The target is the HTH merR-type domain-containing protein from Salipiger pallidus.

Target sequence: MIAPATPTERYQTISKVAEQLQYPPHILRFWESKFPFLTPVQRAGGRRYYRREDIALLQVVAYLLHEKGPTLKAVQSRYKDLGKRNFLR

Starting minibinder sequence: SEEEREEAYRAAIDNIKFMNKRRLASGSKTPSEVLTLVRAEYREVEEEYGSIEELDDVVAEVFA

Folding the sequences together gives this model.
Amino acid sequence: MIAPATPTERYQTISKVAEQLQYPPHILRFWESKFPFLTPVQRAGGRRYYRREDIALLQVVAYLLHEKGPTLKAVQSRYKDLGKRNFLR
Amino acid sequence: SEEEREEAYRAAIDNIKFMNKRRLASGSKTPSEVLTLVRAEYREVEEEYGSIEELDDVVAEVFA
Repeated sequence: MIAPATPTERYQTISKVAEQLQYPPHILRFWESKFPFLTPVQRAGGRRYYRREDIALLQVVAYLLHEKGPTLKAVQSRYKDLGKRNFLR
Repeated sequence: SEEEREEAYRAAIDNIKFMNKRRLASGSKTPSEVLTLVRAEYREVEEEYGSIEELDDVVAEVFA
């Protein structure tokens, strides 16, 4: 049995994710407020943590908004139509 | 609350500006396509939150 390669990389703060994705933290928080499927882990003190799956979801959202130009409502509809697995492809 | 609504409005407008500046810089969208997207995105924000910043000012900042 092999432990995860880097335990700190299983959960990342919003600041780290924002730096990785090249988006301001308040934009990511705005997307969270608009997309119910974005549910980062919250710990005591209210700090948000993102798992790899959460980051992957954010990457797809960013891609769709940037490349395809759908409205926020259209991104939500796409998730509802496809489900998480197909949305992440 | 009114404070939460105003914060959401500002975040929504910042999202329009940031996304569209990025679309222009990367070349993934033409200026004409960006103008169309800004207008559509702004209309949705206006419908949900009302208007504090004028569309023309948002467009000007995106293309600045």

All structures and binding effects described here are computed, not measured.

## Trial 1: A11I+N15H+M19H

Q: In the binder's first helix, Ala11 and Asn15 rest on target Phe30, Asn15 hydrogen-bonds to target Trp31, and Met19 lies against target Tyr23, Leu65 and His66. Could you help me check whether A11I+N15H+M19H is predicted to bind better than the starting design?

A: No, it is a poorer predicted binder, so the start remains the baseline, the best design so far. The variant has no reliable placement on the target, and the loss cannot be assigned to any one swap.

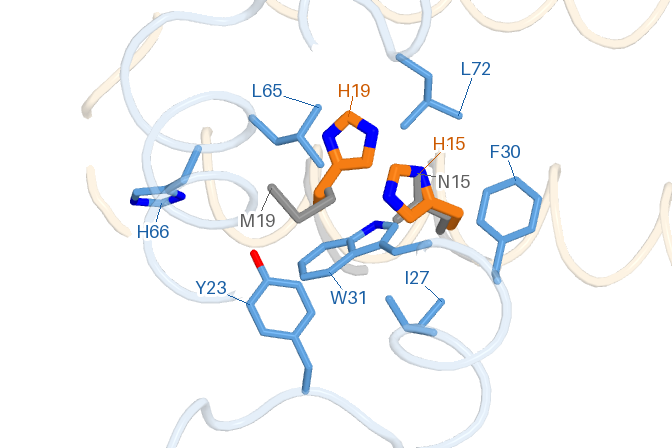
Binder swaps N15H+M19H near target Tyr23, Phe30, Trp31 and His66, with old side chains gray, new ones orange and target residues blue. Only one of the repeated predictions is pictured each time, with dashes for its possible hydrogen bonds; the text goes by what most predictions agree on, which may be fewer bonds.

## Trial 2: F18A

Q: Binder Phe18, also in the first helix, sits against target Tyr23 and Pro24. Is F18A predicted to strengthen or weaken binding?

A: It is predicted to weaken it, and Phe18 stays. Where the variant sits is uncertain. An aromatic ring fits well against tyrosine and proline, and alanine's methyl group is probably too small to cover that surface.

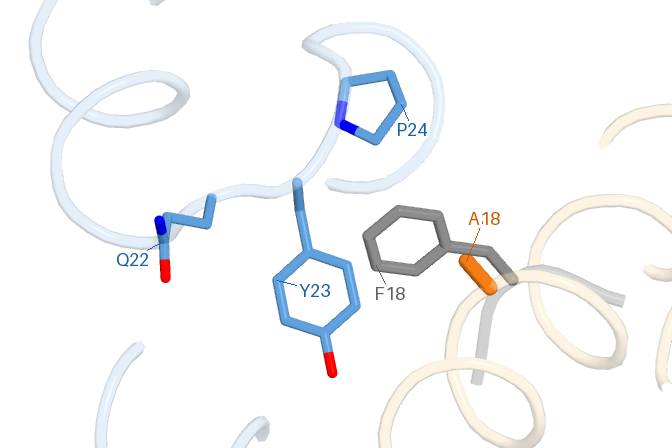
Binder swap F18A beside target Gln22, Tyr23 and Pro24.

## Trial 3: K29H+E48M

Q: Lys29, in the binder's loop, hydrogen-bonds to the backbone of target Glu67. Glu48, in its second helix, forms a salt bridge with target Lys34. What is the verdict on K29H+E48M?

A: Beneficial, by prediction, and this becomes the baseline. His29 only grazes target His66 and Glu67, as Met48 does target Leu72. Elsewhere, binder Arg23 gains a hydrogen bond to the backbone of target His66, and binder Glu44 settles against target Leu72 and bonds to its backbone. The benefit may therefore come from a better overall fit.

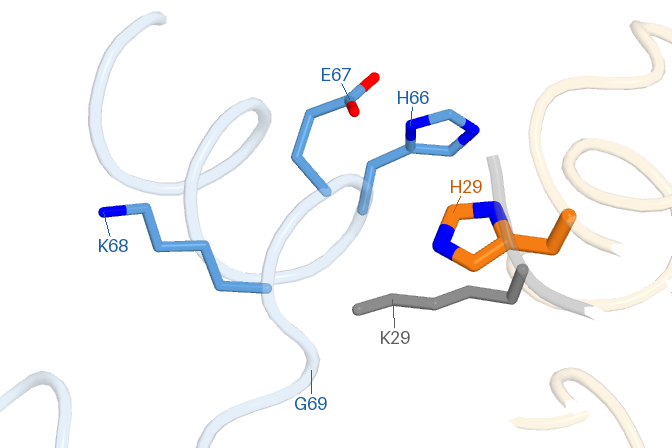
Binder swap K29H beside target His66, Glu67, Lys68 and Gly69.

## Trial 4: F18D+R23F+E41D

Q: Binder Phe18 covers target Tyr23, Pro24 and Ile27. Binder Arg23 hydrogen-bonds to the target backbone at Leu65 and His66, and binder Glu41 just reaches target Gly69. Does F18D+R23F+E41D raise predicted affinity?

A: No, predicted affinity falls sharply, and the baseline holds. No dependable complex emerges. Putting a charge on a nonpolar patch and removing arginine's hydrogen-bond donors are both plausible causes.

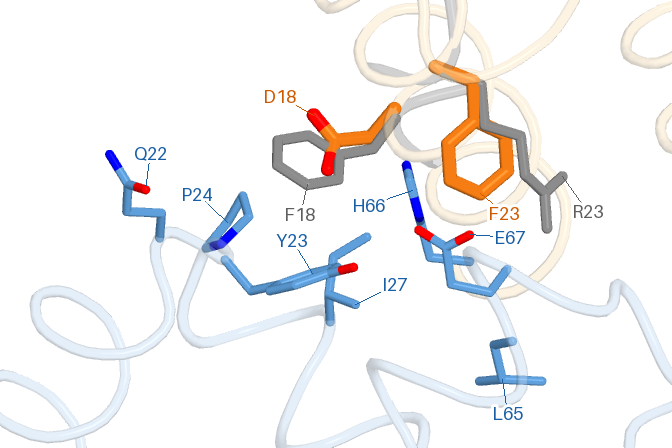
Binder swaps F18D+R23F near target Tyr23, Pro24, Ile27, Leu65 and His66.

## Trial 5: N15H

Q: Binder Asn15 touches target Ile27 and Phe30 and hydrogen-bonds to target Trp31. Would you expect the N15H version to bind better than the baseline?

A: Yes, it is predicted to bind far better, and it is carried forward. His15 keeps those contacts and also presses against target Trp31. Its flat, polar ring likely fills this aromatic site more fully while preserving the hydrogen bond. In addition, binder Met19 reaches target Trp31, binder Arg22 hydrogen-bonds to target Tyr23, and binder Glu47 forms a salt bridge with target Lys73. The loss in trial 1 thus probably reflects the accompanying swaps or the earlier baseline.

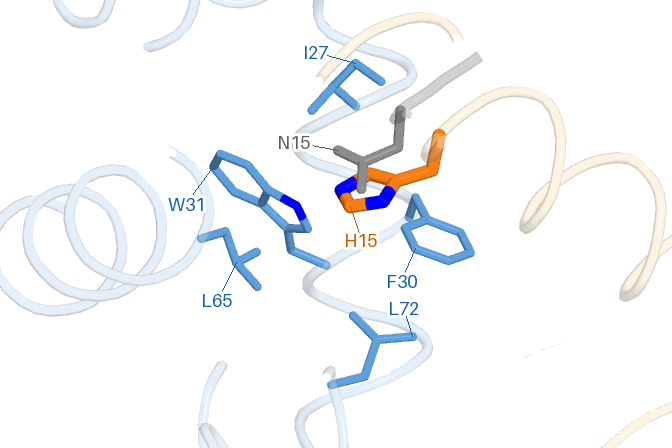
Binder swap N15H among target Ile27, Phe30, Trp31, Leu65 and Leu72.

## Trial 6: L37D

Q: Leu37, in the binder's second helix, leans on target Gly69. Should L37D strengthen or weaken modelled binding?

A: Modelled binding weakens, so the swap is not kept. Asp37 contacts target Pro70 instead, and binder His29 loses a hydrogen bond that it makes in the current baseline to the backbone of target Glu67. A carboxylate may be poorly accommodated against the nonpolar proline ring, though the contacts do not settle the cause.

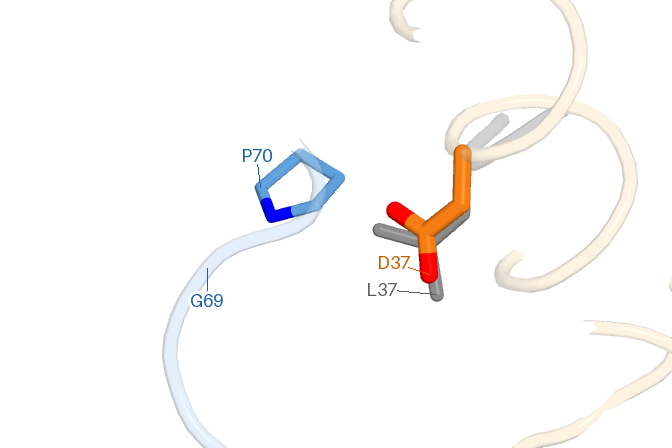
Binder swap L37D beside target Gly69 and Pro70.

## Trial 7: E44A

Q: Glu44, in the binder's second helix, lies along target Thr71, Leu72 and Lys73, hydrogen-bonding to the threonine and to the backbone of the other two. What is the verdict on E44A?

A: Detrimental in the prediction, so Glu44 is retained. Ala44 makes no lasting contact, and the salt bridge from binder Glu47 to target Lys73 disappears. Glutamate probably caps the exposed backbone NH groups at the start of a target helix, which alanine cannot do.

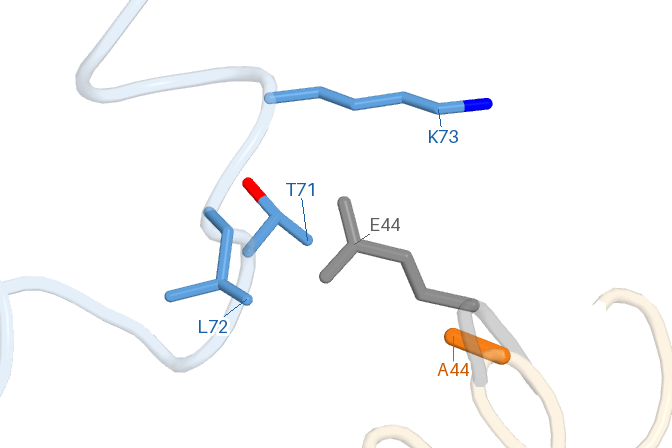
Binder swap E44A beside target Thr71, Leu72 and Lys73.

## Trial 8: H15R+H29R+L37M

Q: Binder His15 nestles among target Ile27, Phe30 and Trp31. Binder His29 bonds to the target backbone at His66 and Glu67, and binder Leu37 meets target Gly69. Is H15R+H29R+L37M expected to gain affinity?

A: No, computed affinity drops steeply, and the baseline stands. The new contacts cannot be read with confidence. A long, charged arginine may fit poorly in the site of His15, but the other swaps could contribute.

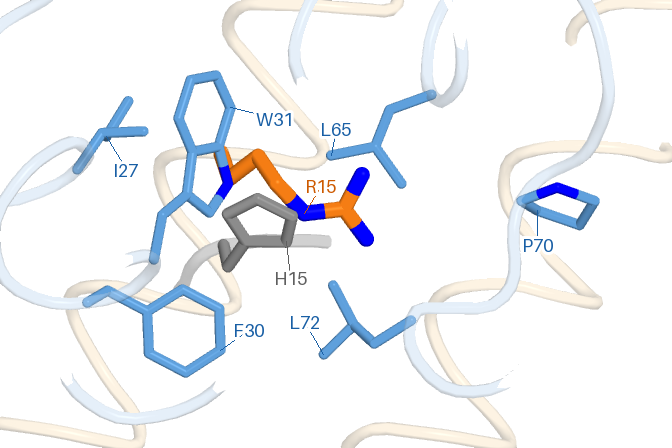
Binder swap H15R near target Ile27, Phe30, Trp31 and Leu65.

## Trial 9: A11R+S28K+E41Q

Q: Binder Ala11 touches target Phe30, Ser28 in the binder's loop hydrogen-bonds to target His66, and binder Glu41 has no consistent partner. Is the A11R+S28K+E41Q version a better predicted binder than the baseline?

A: Yes, it is predicted to bind better, and all three swaps are kept. Arg11 still rests on target Phe30, Lys28 forms a salt bridge with target Glu67, and Gln41 hydrogen-bonds to the backbone of target Gly69. Binder His29 loses its bond to the backbone of target His66. The new charge pair and glutamine's ability to donate a hydrogen bond may both help, but their effects cannot be separated.

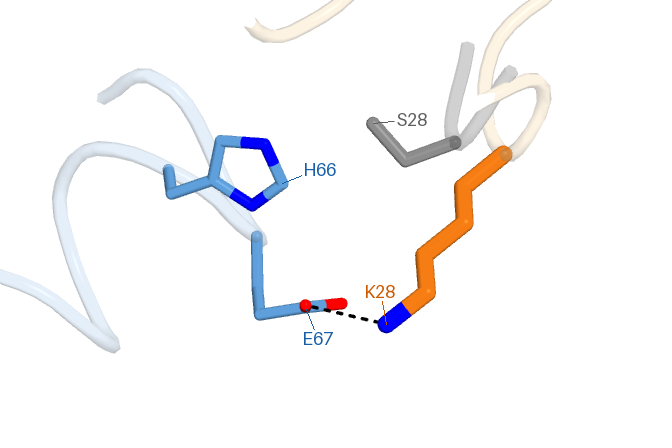
Binder swap S28K beside target His66 and Glu67.

## Trial 10: R23Q+E44R+E47Q

Q: Binder Arg23 holds the target backbone at Leu65 and His66, and binder Glu44 holds it at Leu72 and Lys73. Binder Glu47 only brushes target Lys73. Is R23Q+E44R+E47Q predicted to tighten or loosen binding?

A: It is predicted to loosen it greatly, and is set aside. The binder finds no convincing position. Disturbing both sets of backbone hydrogen bonds at once is a likely reason.

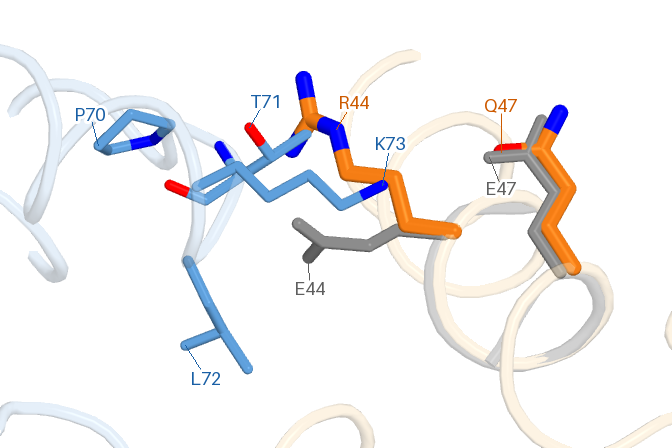
Binder swaps E44R+E47Q near target Pro70, Thr71, Leu72 and Lys73.

## Trial 11: M48E

Q: Binder Met48 now makes only glancing contact with target Lys34. What is the verdict on M48E, which restores the starting residue?

A: Neutral: predicted binding is about the same, and Met48 stays. Glu48 recovers the salt bridge with target Lys34, but the attraction may merely repay the cost of drawing both charges away from water. This hints that K29H matters more in trial 3, although the baseline has since changed.

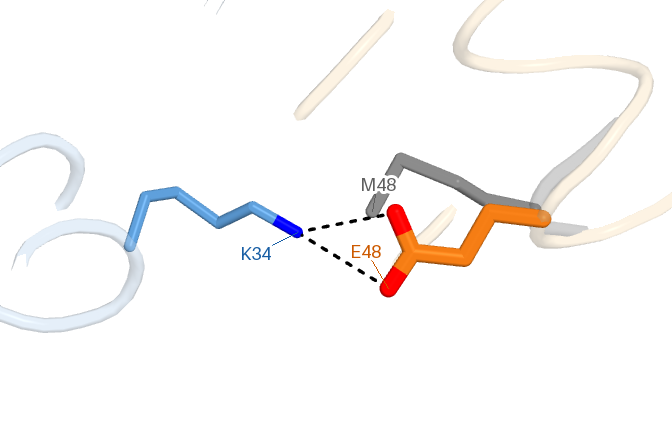
Binder swap M48E beside target Lys34.

## Trial 12: R22F+H29F+E44I

Q: Binder Arg22 lies against target Tyr23 and His66, hydrogen-bonding to that tyrosine and to the backbone of target Gln22. Binder His29 bonds to the target backbone at Glu67, and binder Glu44 does so at Leu72 and Lys73. Does R22F+H29F+E44I improve computed affinity?

A: No, computed affinity is much lower, and the baseline is unchanged. The bound arrangement is unresolved. None of these nonpolar side chains can replace the hydrogen bonds, which probably explains the loss.

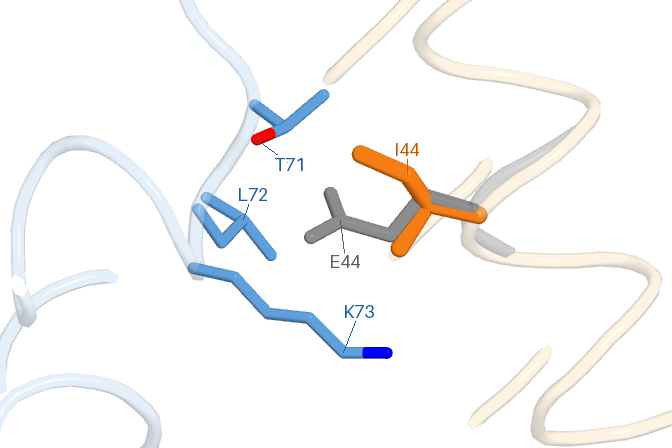
Binder swap E44I beside target Thr71, Leu72 and Lys73.

## Trial 13: L37D

Q: Binder Leu37 still leans on target Gly69, but the baseline has acquired A11R+S28K+E41Q since trial 6. Would you expect the L37D version to be the better binder here?

A: Yes, it is the better predicted binder and becomes the baseline. Asp37 stays on target Gly69 instead of moving to Pro70. Binder His29 shifts its hydrogen bond along the target backbone from Glu67 to His66, and binder Arg23 loses its bond to the backbone of target Leu65. These contacts do not clearly explain the gain. Possibly, with binder Glu41 replaced by glutamine, aspartate no longer faces a like charge one helical turn away.

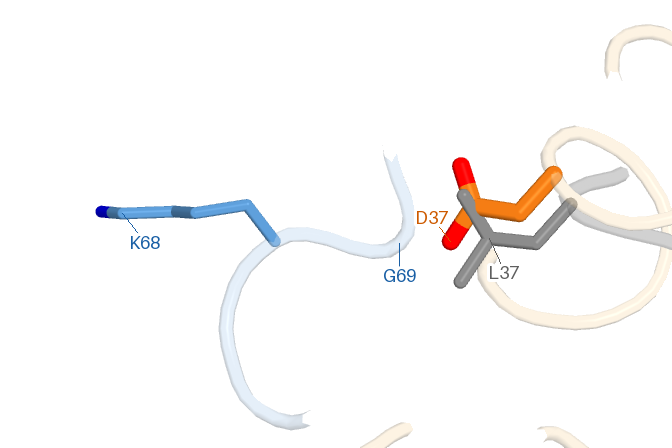
Binder swap L37D beside target Lys68 and Gly69.

## Trial 14: E44R

Q: Binder Glu44 sits against target Thr71 and Leu72 and bonds to the target backbone at Leu72 and Lys73. Is E44R alone predicted to strengthen or weaken binding?

A: It is predicted to weaken it severely, so Glu44 remains. There is no trustworthy structure to inspect, but arginine's side chain cannot accept those hydrogen bonds and may be repelled by target Lys73. This swap could be enough to explain trial 10.

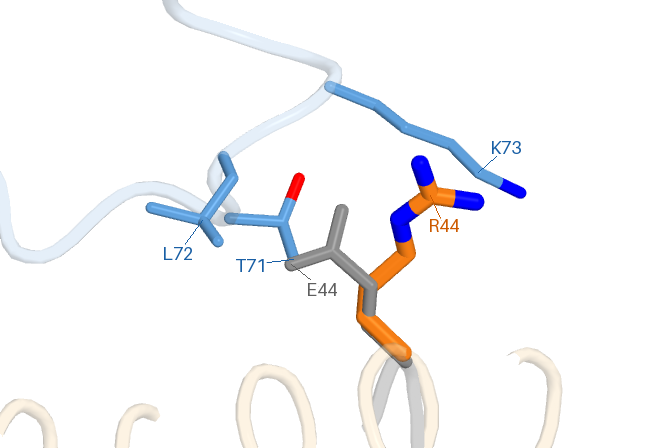
Binder swap E44R beside target Thr71, Leu72 and Lys73.

## Trial 15: H15R+K28D

Q: Binder His15 contacts target Ile27, Phe30 and Trp31, with a hydrogen bond to the last, while binder Lys28 pairs with target Glu67. What is the verdict on H15R+K28D?

A: Strongly detrimental to predicted binding, and neither swap is kept. The variant cannot be placed reliably. Arg15 may crowd the aromatic site, and Asp28 may repel target Glu67. Both variants containing H15R fare badly, but neither isolates it.

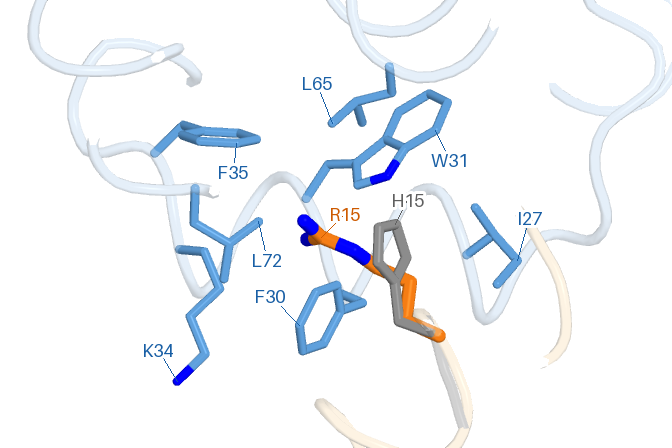
Binder swap H15R near target Ile27, Phe30, Trp31, Lys34 and Phe35.

## Trial 16: R22N+E44F

Q: Binder Arg22 spans target Gln22, Tyr23 and His66, and binder Glu44 engages the target from Thr71 to Lys73. Does R22N+E44F bring a predicted gain in affinity?

A: No, it brings a large predicted loss, and the baseline stays. No clear binding mode appears. Asparagine is probably too short to match arginine's reach, and phenylalanine offers the target backbone no substitute for a carboxylate.

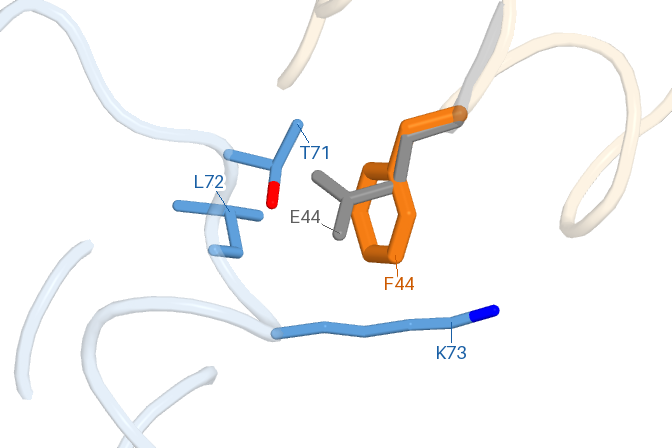
Binder swap E44F beside target Thr71, Leu72 and Lys73.

## Trial 17: F18I+R23A+Y49N

Q: Binder Phe18 covers target Tyr23, Pro24 and Ile27. Binder Arg23 rests on target His66 and bonds to its backbone, and binder Tyr49 hydrogen-bonds to target Lys34. Is F18I+R23A+Y49N predicted to outdo the baseline?

A: No, it is a far poorer predicted binder and is dropped. Its position on the target is uncertain. All three side chains shrink, so lost reach and packing are likely causes, in unknown shares.

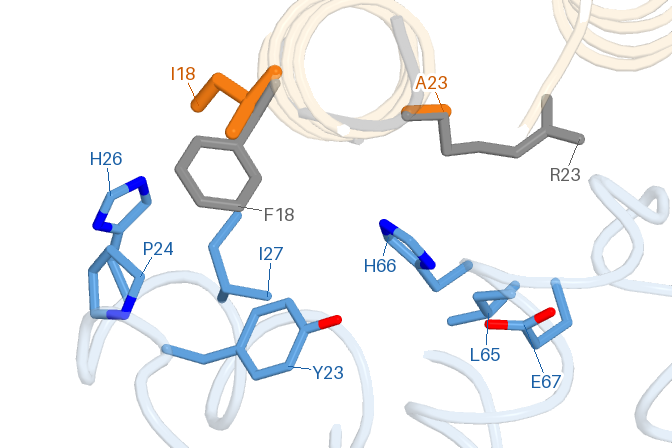
Binder swaps F18I+R23A near target Tyr23, Pro24, Ile27, Leu65 and His66.

## The overall best design

The best design comes from trial 13. It carries A11R+N15H+S28K+K29H+L37D+E41Q+E48M and is predicted to bind far better than the start, with a confidently modelled interface.

Final sequence: SEEEREEAYRRAIDHIKFMNKRRLASGKHTPSEVLTDVRAQYREVEEMYGSIEELDDVVAEVFA

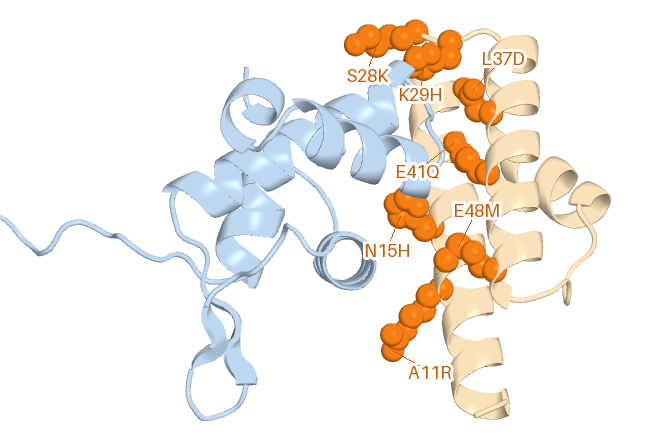
The whole final complex, with the target pale blue, the binder pale orange and side chains that differ from the start as orange spheres.

## What this target wants

On the binder's first helix, the predictions favor rings against the target's nonpolar surface: histidine at position 15 for target Ile27, Phe30 and Trp31, and phenylalanine at 18 for target Tyr23, Pro24 and Ile27. Binder Met19, Arg22 and Arg23 extend this face toward target His66, the arginines adding hydrogen bonds to the target backbone, though none of the three is tested alone.

On the second helix, they favor glutamate at 44, accepting hydrogen bonds from the target backbone at Leu72 and Lys73. Binder Lys28, His29 and Gln41 supply polar contacts along the target from His66 to Gly69, but their support comes from combined swaps. Binder Asp37 helps only once A11R+S28K+E41Q is present, and position 48 takes methionine or glutamate about equally well.

The predictions argue most directly against alanine at binder position 18 and alanine or arginine at 44. With less certainty, they also disfavor arginine at 15, aspartate or isoleucine at 18, a negative charge at 28, bulky nonpolar residues at 44, and giving up the arginines at 22 and 23.